# Side-chain changes in a nanobody directed at ORF86

The site on ORF86, a protein from Gammaproteobacteria, poses a mixed chemical problem. Its strands carry isoleucines and a tyrosine among acidic side chains, while the adjoining loops add arginines and a glutamine. A binder must cover nonpolar surface without leaving the nearby charged and polar groups short of partners.

Target sequence: MSSCRVFEGRRYEVIFGSDVQRNGVYLELSDRTDAVIEILAEVFFYDEVGKVVFNTYKEGIPFQLIHWLVESATKEGWPITWPEL

Starting nanobody (VHH): QVQLQESGGGLVQAGGSLRLSCAASGHTSNIHLTGWFRQAPGKEREFVGAILLRHGEISYADSVKDRFTISRDNAKNTVYLEMNNLKPEDTAVYYCAASSKGKVKLDDQDDYDYWGQGTQVTVSS

In silico complex, binder last:
């Protein structure tokens, strides 16, 4: 499933999917304004270990898009394992 | 590193069908795009079609639209090219290509950084 937002004249998508190779699920943020497709960032959940990582592929991503991506990941309700300090 | 292995090429009569496979191995988690290109004798290599793996978007060259179908099996790390109603002008070496780049145009061969060795498809009349 995907959702779209327009921000500063560009069209962005957040898509949800699964990745059998990494054994987990993800949300991926991309710029889909034109024929050149640019993948910006992802939140990936390794479901066997309960670990969530954030990967970026571009510098200077507007905060509003990162907030949207993280908010979308939070709504998934993934069980995150925190190490004790 | 990523390795790509094409299979399924061969000789087929005009009007027939073939299915090509592109199996990916190695560090494939960063592969975002898989494409098919072909090169006929005496011609430049040309775009056939591609799939944006995570998004699922598929694009085809106009010359093969409605005859060729791209699909995938994520469990096997394999992308397929189903070629139907084959014509003699489809005769070529078919290449599987993949990209780990974050910024790509699907029909631009320069945006693909991994290539298979190719598989011959020959369509006889």
């Amino acid at each position: 499933m995907s959702s779209c937002r327009v921000f500063e004249g560009r069209r962005y998508e957040v898509i949800f999917g699964s990745d059998v190779q990494r054994n987990g699920v993800y949300l991926e943020l991309s710029d889909r304004t034109d024929a050149v497709i640019e993948i910006l960032a992802e939140v990936f959940f390794y479901d066997e270990v309960g670990k969530v990582v954030f990967n970026t592929y571009k510098e200077g991503i507007p905060f509003q898009l990162i907030h949207w991506l993280v908010e979308s990941a939070t709504k998934e309700g993934w069980p995150i394992t925190w190490p004790e300090l | 590193q990523v390795q790509l292995q094409e299979s399924g090429g061969g000789l087929v009569q005009a009007g027939g069908s073939l299915r090509l496979s592109c199996a990916a191995s190695g560090h494939t988690s960063n592969i975002h795009l898989t494409g098919w290109f072909r090169q006929a004798p005496g011609k430049e290599r040309e775009f056939v079609g591609a799939i944006l793996l995570r998004h699922g978007e598929i694009s085809y060259a106009d010359s093969v639209k409605d005859r060729f179908t791209i699909s995938r099996d994520n469990a096997k790390n394999t992308v397929y090219l189903e070629m139907n109603n084959l014509k003699p002008e489809d005769t070529a070496v078919y290449y599987c290509a993949a990209s780990s780049k974050g910024k790509v145009k699907l029909d631009d061969q320069d945006d693909y950084d991994y290539w298979g060795q190719g598989t011959q498809v020959t369509v006889s009349s």

All structures and outcomes here are computed, so each change in binding is a prediction and not a measurement. Residues are numbered sequentially along each chain, not by an antibody scheme. Each design modifies the best design so far, initially the starting nanobody, and is compared with it.

## Design 1: p.Gly102Arg + p.Val104Thr

Predicted affinity is essentially unchanged, and neither change is kept. Originally, CDR3 residues Gly102 and Val104 form backbone-to-backbone hydrogen bonds with target Ile39 and Ile37. The variant adopts a different pose: Arg102 pairs with the backbone of target Val20 and rests against Val20 and Gln21, while Thr104 pairs with the backbone of target Ser18. One backbone pairing thus replaces another, with no evident gain.

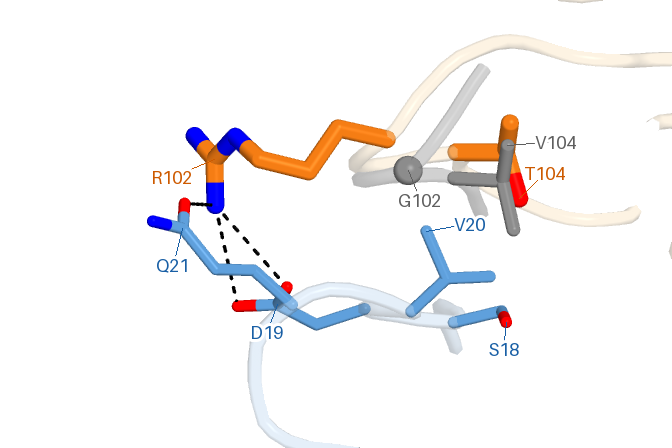
p.Gly102Arg + p.Val104Thr near target Ser18, Asp19, Val20 and Gln21, with the old binder laid onto the new pose (old side chains gray, new ones orange, target residues blue). Only one of the repeated predictions is pictured each time, with dashes for its possible hydrogen bonds; the discussion ignores those that don't recur across predictions.

## Design 2: p.Thr28Ser

This design is expected to bind about as tightly as the starting nanobody, which is retained. In CDR1, Thr28 hydrogen-bonds to target Gln21. Serine keeps a hydroxyl but lacks the methyl group, and makes no persistent contact, suggesting that this bond contributes little here.

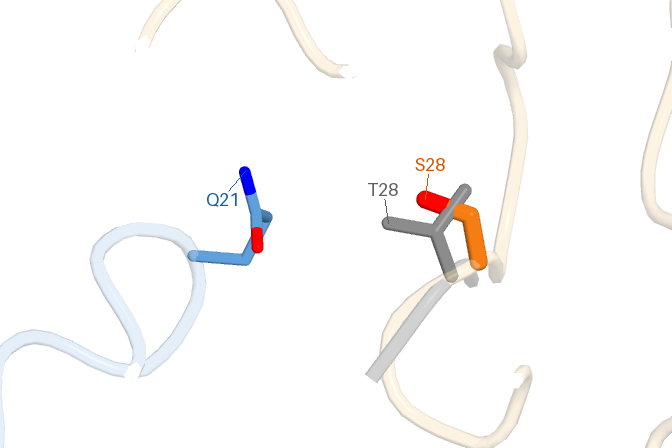
p.Thr28Ser beside target Gln21.

## Design 3: p.Lys103His

The change is expected to reduce affinity and is discarded. CDR3 Lys103 lies against target Val36 and Glu38, where a flexible chain with a positive tip suits a nonpolar and an acidic neighbour. Histidine is shorter and mostly neutral, and may serve neither as well. The variant cannot be placed reliably, so its contacts are unknown.

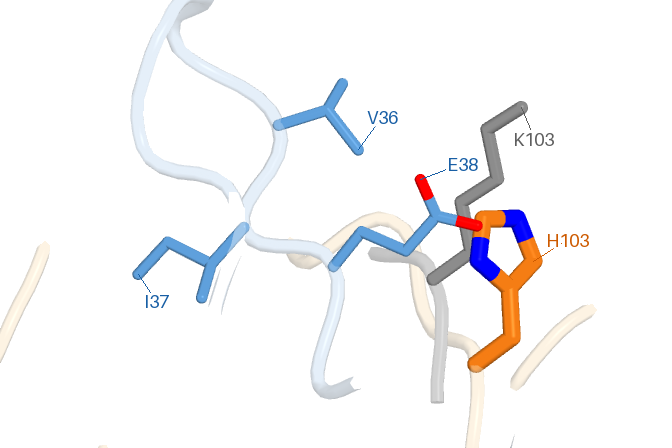
p.Lys103His with target Val36, Ile37 and Glu38.

## Design 4: p.Arg54Leu + p.Lys103His

The variant is predicted to bind much more weakly and is set aside. CDR2 Arg54 forms salt bridges with target Glu28 and Glu42, and meets target Tyr26 through packing and a backbone hydrogen bond, although it also lies near the like charge of target Arg22. Leucine cannot form salt bridges, and no dependable pose emerges. The loss exceeds that with His103 alone, suggesting an added cost at position 54.

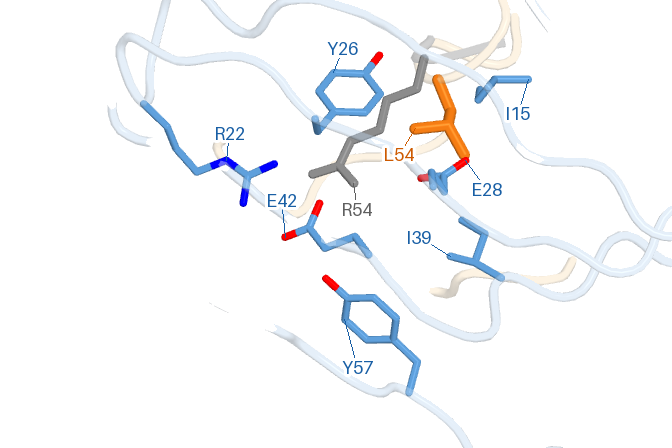
p.Arg54Leu, with the variant laid onto the earlier pose, among target Arg22, Tyr26, Glu28 and Glu42.

## Design 5: p.His32Arg

Predicted affinity increases, and this becomes the best design so far. In CDR1, His32 simply rests on target Ile39. The binder's new Arg32 preserves that contact while adding a salt bridge to target Glu28 and a hydrogen bond to target Tyr57. Its length probably lets it cover the isoleucine and still deliver a charge to the acidic patch.

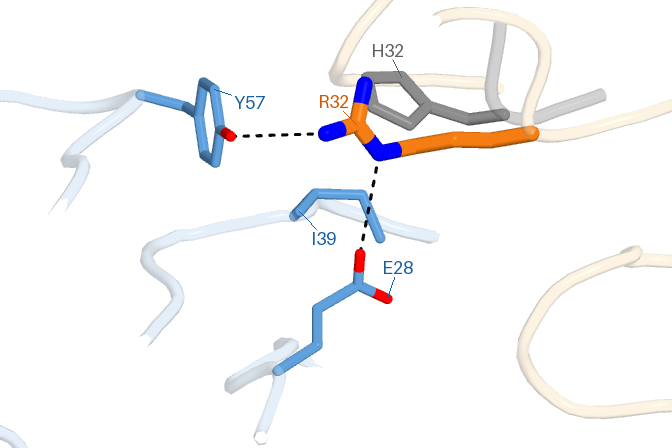
p.His32Arg with target Glu28, Ile39 and Tyr57.

## Design 6: p.Arg32Ser + p.Arg54Tyr

This variant is expected to be a far weaker binder and is not pursued. Both binder arginines form salt bridges with target Glu28, and Arg54 also reaches target Glu42. Neither serine nor tyrosine supplies a positive charge, a plausible reason for the loss, but the pose is uncertain and the two effects cannot be separated.

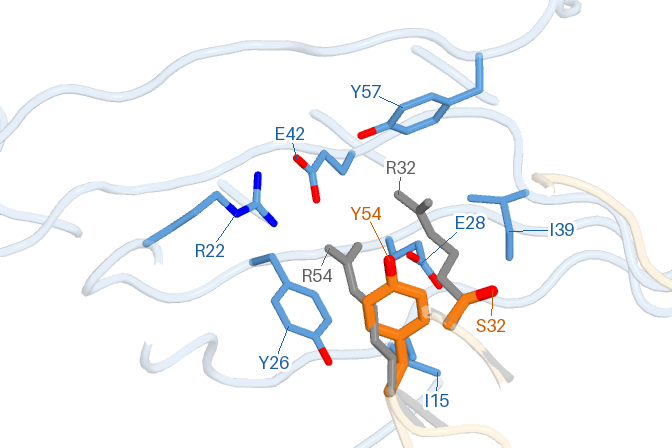
p.Arg32Ser + p.Arg54Tyr, with the variant laid onto the earlier pose, near target Tyr26, Glu28, Ile39, Glu42 and Tyr57.

## Design 7: p.Arg54Thr

Predicted affinity decreases sharply, so Arg54 stays. Threonine is short and neutral, unable to reproduce the salt bridges with target Glu28 and Glu42, and the model finds no trustworthy pose. This single change shows that replacing Arg54 can by itself cause a large predicted loss. Any relief of repulsion from target Arg22 appears insufficient to compensate.

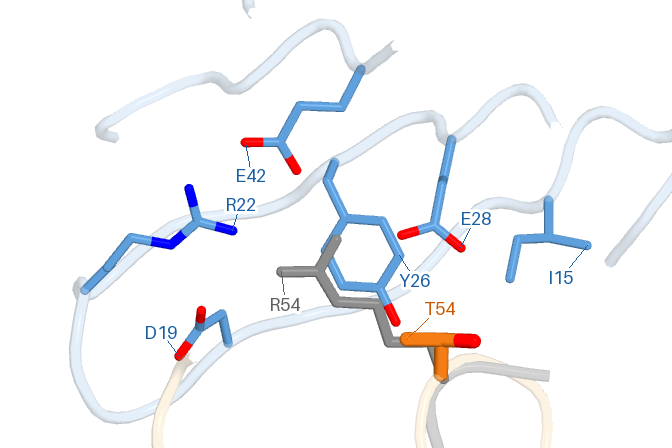
p.Arg54Thr, with the variant laid onto the earlier pose, near target Arg22, Tyr26, Glu28 and Glu42.

## Design 8: p.Gly102Thr

The change is expected to enhance affinity greatly and is carried forward with Arg32. CDR3 Gly102 offers only its backbone hydrogen bond to target Ile39. Thr102 keeps that bond and packs against target Ile39 and Tyr57, while binder Arg32 gives up its contact with Ile39. Threonine is β-branched and favors extended backbones, so it may both fill vacant space and steady the strand pairing.

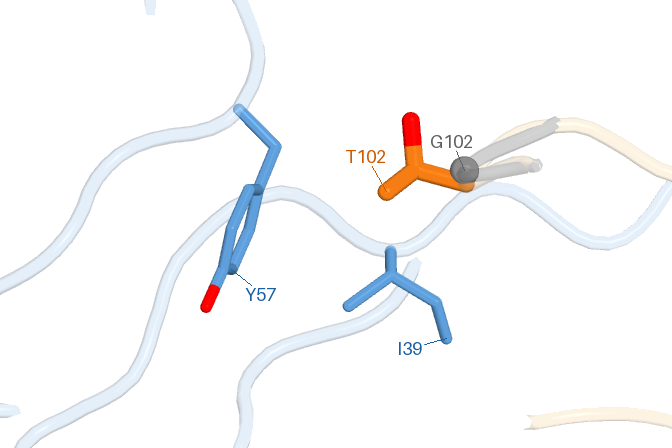
p.Gly102Thr with target Ile39 and Tyr57.

## Design 9: p.Arg32Leu

This design is predicted to bind more weakly, and the arginine is retained. Leucine in CDR1 sits against target Ile39 but loses the salt bridge to target Glu28 and the hydrogen bond to target Tyr57. Binder Thr102 also ceases to pack against Ile39. As with histidine, nonpolar contact alone seems worth less than arginine's polar interactions.

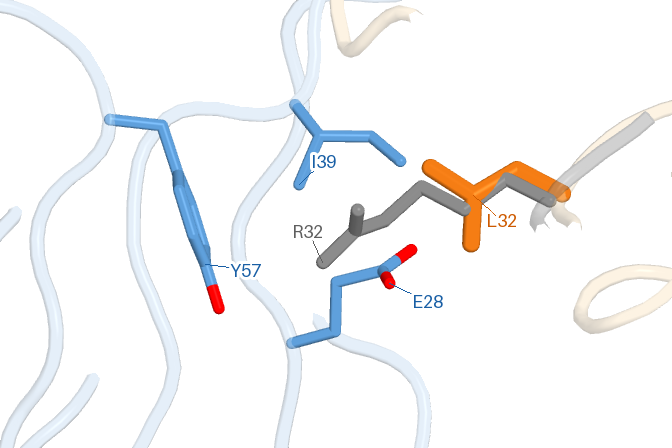
p.Arg32Leu with target Glu28, Ile39 and Tyr57.

## Design 10: p.Ser29Arg

No clear change in affinity is predicted, and serine remains. In the best design so far, CDR1 Ser29 lies against target Gln21 and makes a backbone hydrogen bond to it, whereas Arg29 only grazes it. Elsewhere, binder Arg54 gains a backbone hydrogen bond to target Tyr26, and Thr102 loses its packing on target Ile39. These shifts may offset one another.

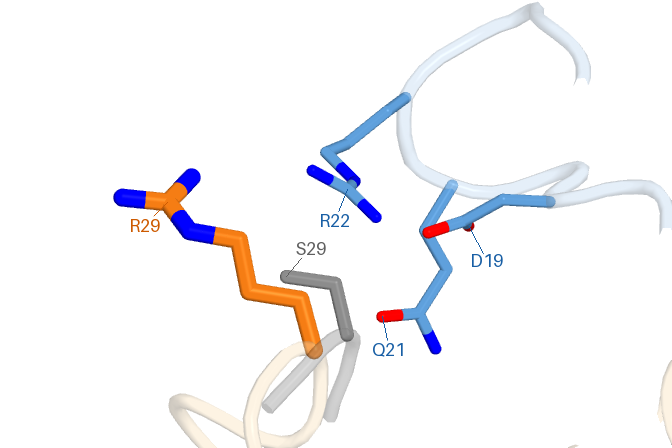
p.Ser29Arg near target Asp19, Gln21 and Arg22.

## Design 11: p.Ser29Asp

Predicted affinity holds roughly level, and the change is not adopted. Asp29 gives up serine's hydrogen bond and makes only marginal contact with target Gln21, while packing on target Ile39 passes from binder Thr102 to binder Arg32. Since opposite charges fare alike, position 29 appears to have little electrostatic influence.

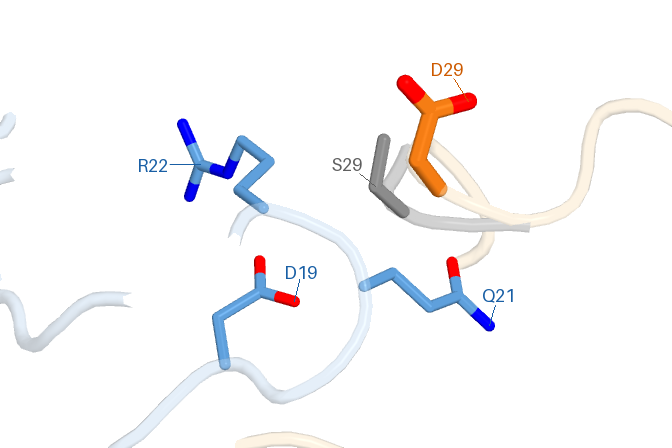
p.Ser29Asp near target Asp19, Gln21 and Arg22.

## Design 12: p.Thr28Ser

With Arg32 and Thr102 now in the binder, this change is again expected to leave affinity about the same, and threonine stays. This time Ser28 preserves the hydrogen bond to target Gln21. The methyl group seems dispensable in either background.

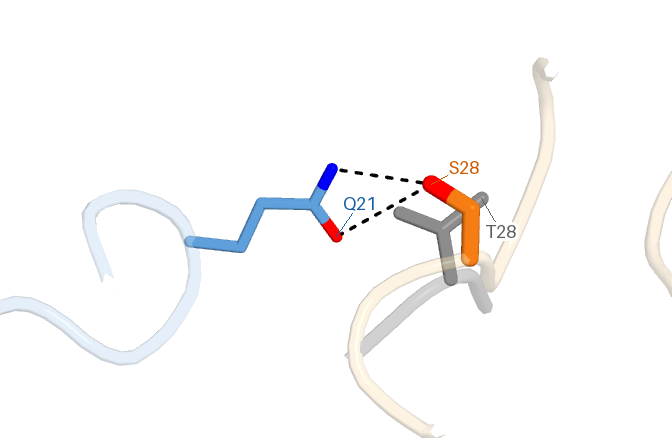
p.Thr28Ser with target Gln21.

## Design 13: p.Gly26Ala + p.Val104Phe

The variant is expected to be a stronger binder, and both changes are carried forward. CDR3 Phe104 keeps valine's backbone pairing with target Ile37 and adds side-chain packing on that residue. Binder Leu52 loses its contact with Ile37, and binder Arg32 regains its contact with target Ile39. In CDR1, neither Gly26 nor Ala26 touches the target consistently. An aromatic ring covering the isoleucine is a plausible explanation, but neither change is tested alone, and alanine could act through loop shape.

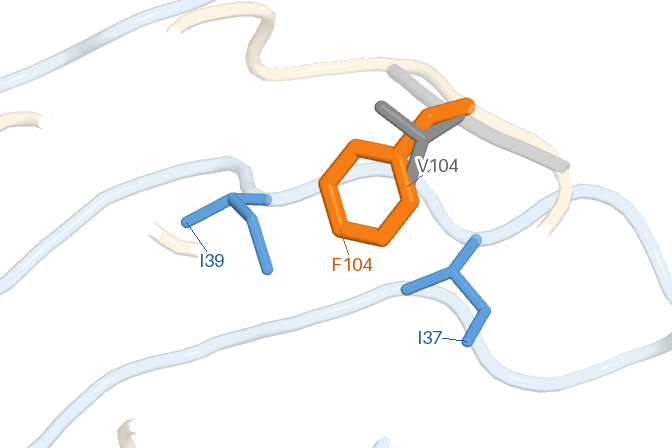
p.Val104Phe with target Ile37 and Ile39.

## Design 14: p.Lys105Gly

Predicted affinity decreases, so lysine is kept. CDR3 Lys105 lies along target Ala35 and Val36, which glycine scarcely reaches. Both partners are nonpolar, so lysine's methylene groups probably matter more than its charge. Glycine may also loosen the backbone next to the paired segment.

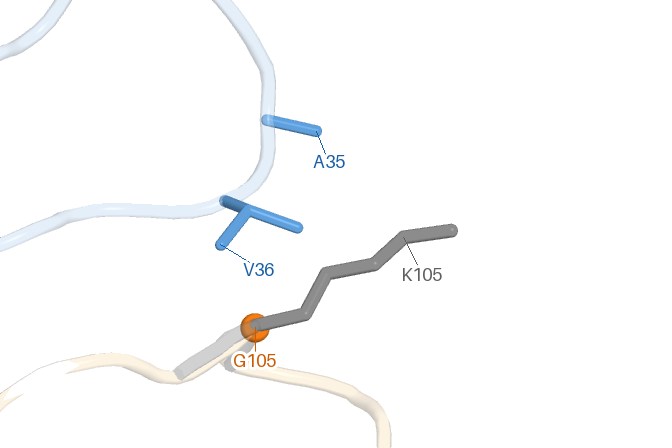
p.Lys105Gly with target Ala35 and Val36.

## Design 15: p.Arg54Trp + p.Phe104Leu

Together these changes are expected to reduce affinity markedly, and both are dropped. Trp54 packs against target Tyr26, Glu28 and Ile39, hydrogen-bonds to Glu28 and makes a backbone hydrogen bond to Tyr26, but the salt bridges to target Glu28 and Glu42 are gone. Leu104 retains both the backbone pairing and the packing with target Ile37. The missing charge is the likelier cause, although a contribution from leucine cannot be excluded.

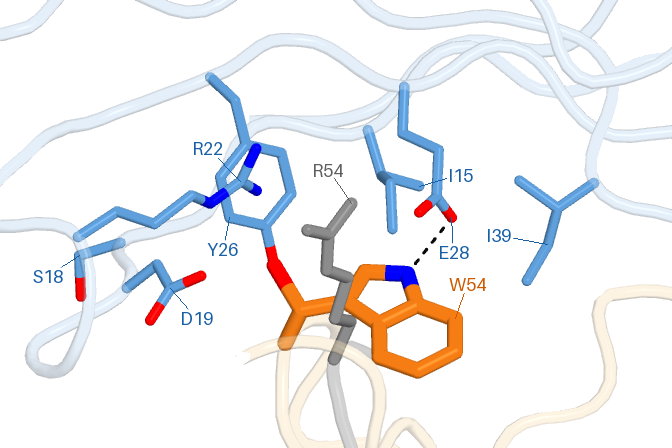
p.Arg54Trp among target Arg22, Tyr26, Glu28 and Ile39.

## Design 16: p.Arg54Gly + p.Phe104Met

The variant is predicted to bind far more weakly and is not retained. Gly54 forms no salt bridges and only brushes target Ile15, Phe16 and Tyr26. Met104 keeps the backbone bond to target Ile37 but shifts its packing to target Ile39. The outcome matches the other replacements of Arg54, leaving methionine's own effect unresolved.

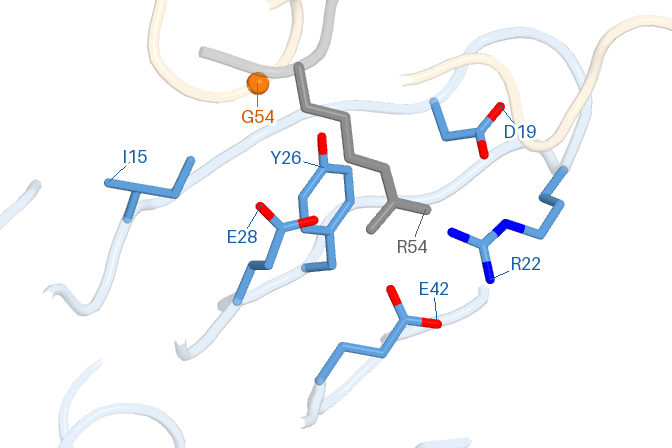
p.Arg54Gly near target Ile15, Tyr26, Glu28 and Glu42.

## The resulting nanobody

The best design overall is design 13, carrying p.Gly26Ala + p.His32Arg + p.Gly102Thr + p.Val104Phe. It is predicted to bind far more tightly than the starting nanobody, and its interface is modelled with confidence.

Final sequence: QVQLQESGGGLVQAGGSLRLSCAASAHTSNIRLTGWFRQAPGKEREFVGAILLRHGEISYADSVKDRFTISRDNAKNTVYLEMNNLKPEDTAVYYCAASSKTKFKLDDQDDYDYWGQGTQVTVSS

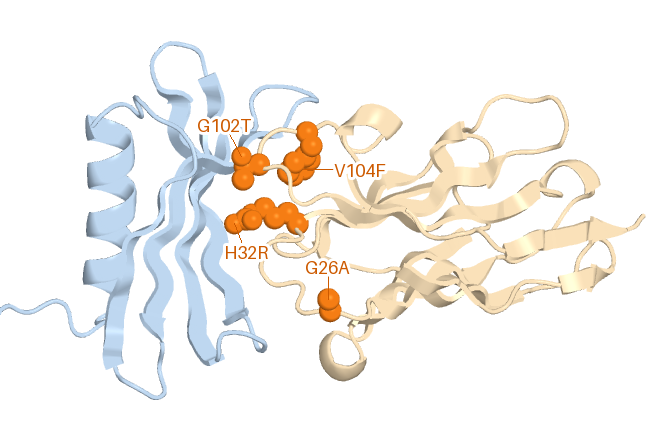
The whole final complex, with the target pale blue, the binder pale orange and side chains that differ from the start as orange spheres.

## What this target wants from a binder

The predictions favor positive charge directed at the target's acidic strand residues: binder Arg54 toward Glu28 and Glu42, and binder Arg32 toward Glu28. Every design lacking Arg54 fares much worse, whether the replacement is small, aliphatic or aromatic, although only threonine is tested alone and lysine is untested.

They also favor a CDR3 that pairs its backbone with target Ile37 and Ile39 and covers the surrounding nonpolar surface. A small branched threonine at binder position 102 brings the largest predicted gain of any single change. Phenylalanine appears to suit position 104, with the caveat that it arrives together with Ala26. The long lysines at 103 and 105 lie along target Ala35, Val36 and Glu38. Binder His55 and Leu106, against target Ile15 and Ile37, and the salt bridge from binder Glu57 to target Arg32 also belong to the modelled interface but are not varied.

Binder positions 28 and 29, beside target Gln21, tolerate the changes tried and offer no clear gain. The predictions argue against trading either interface arginine for a neutral side chain, even one that packs well, and against histidine at 103 or glycine at 105.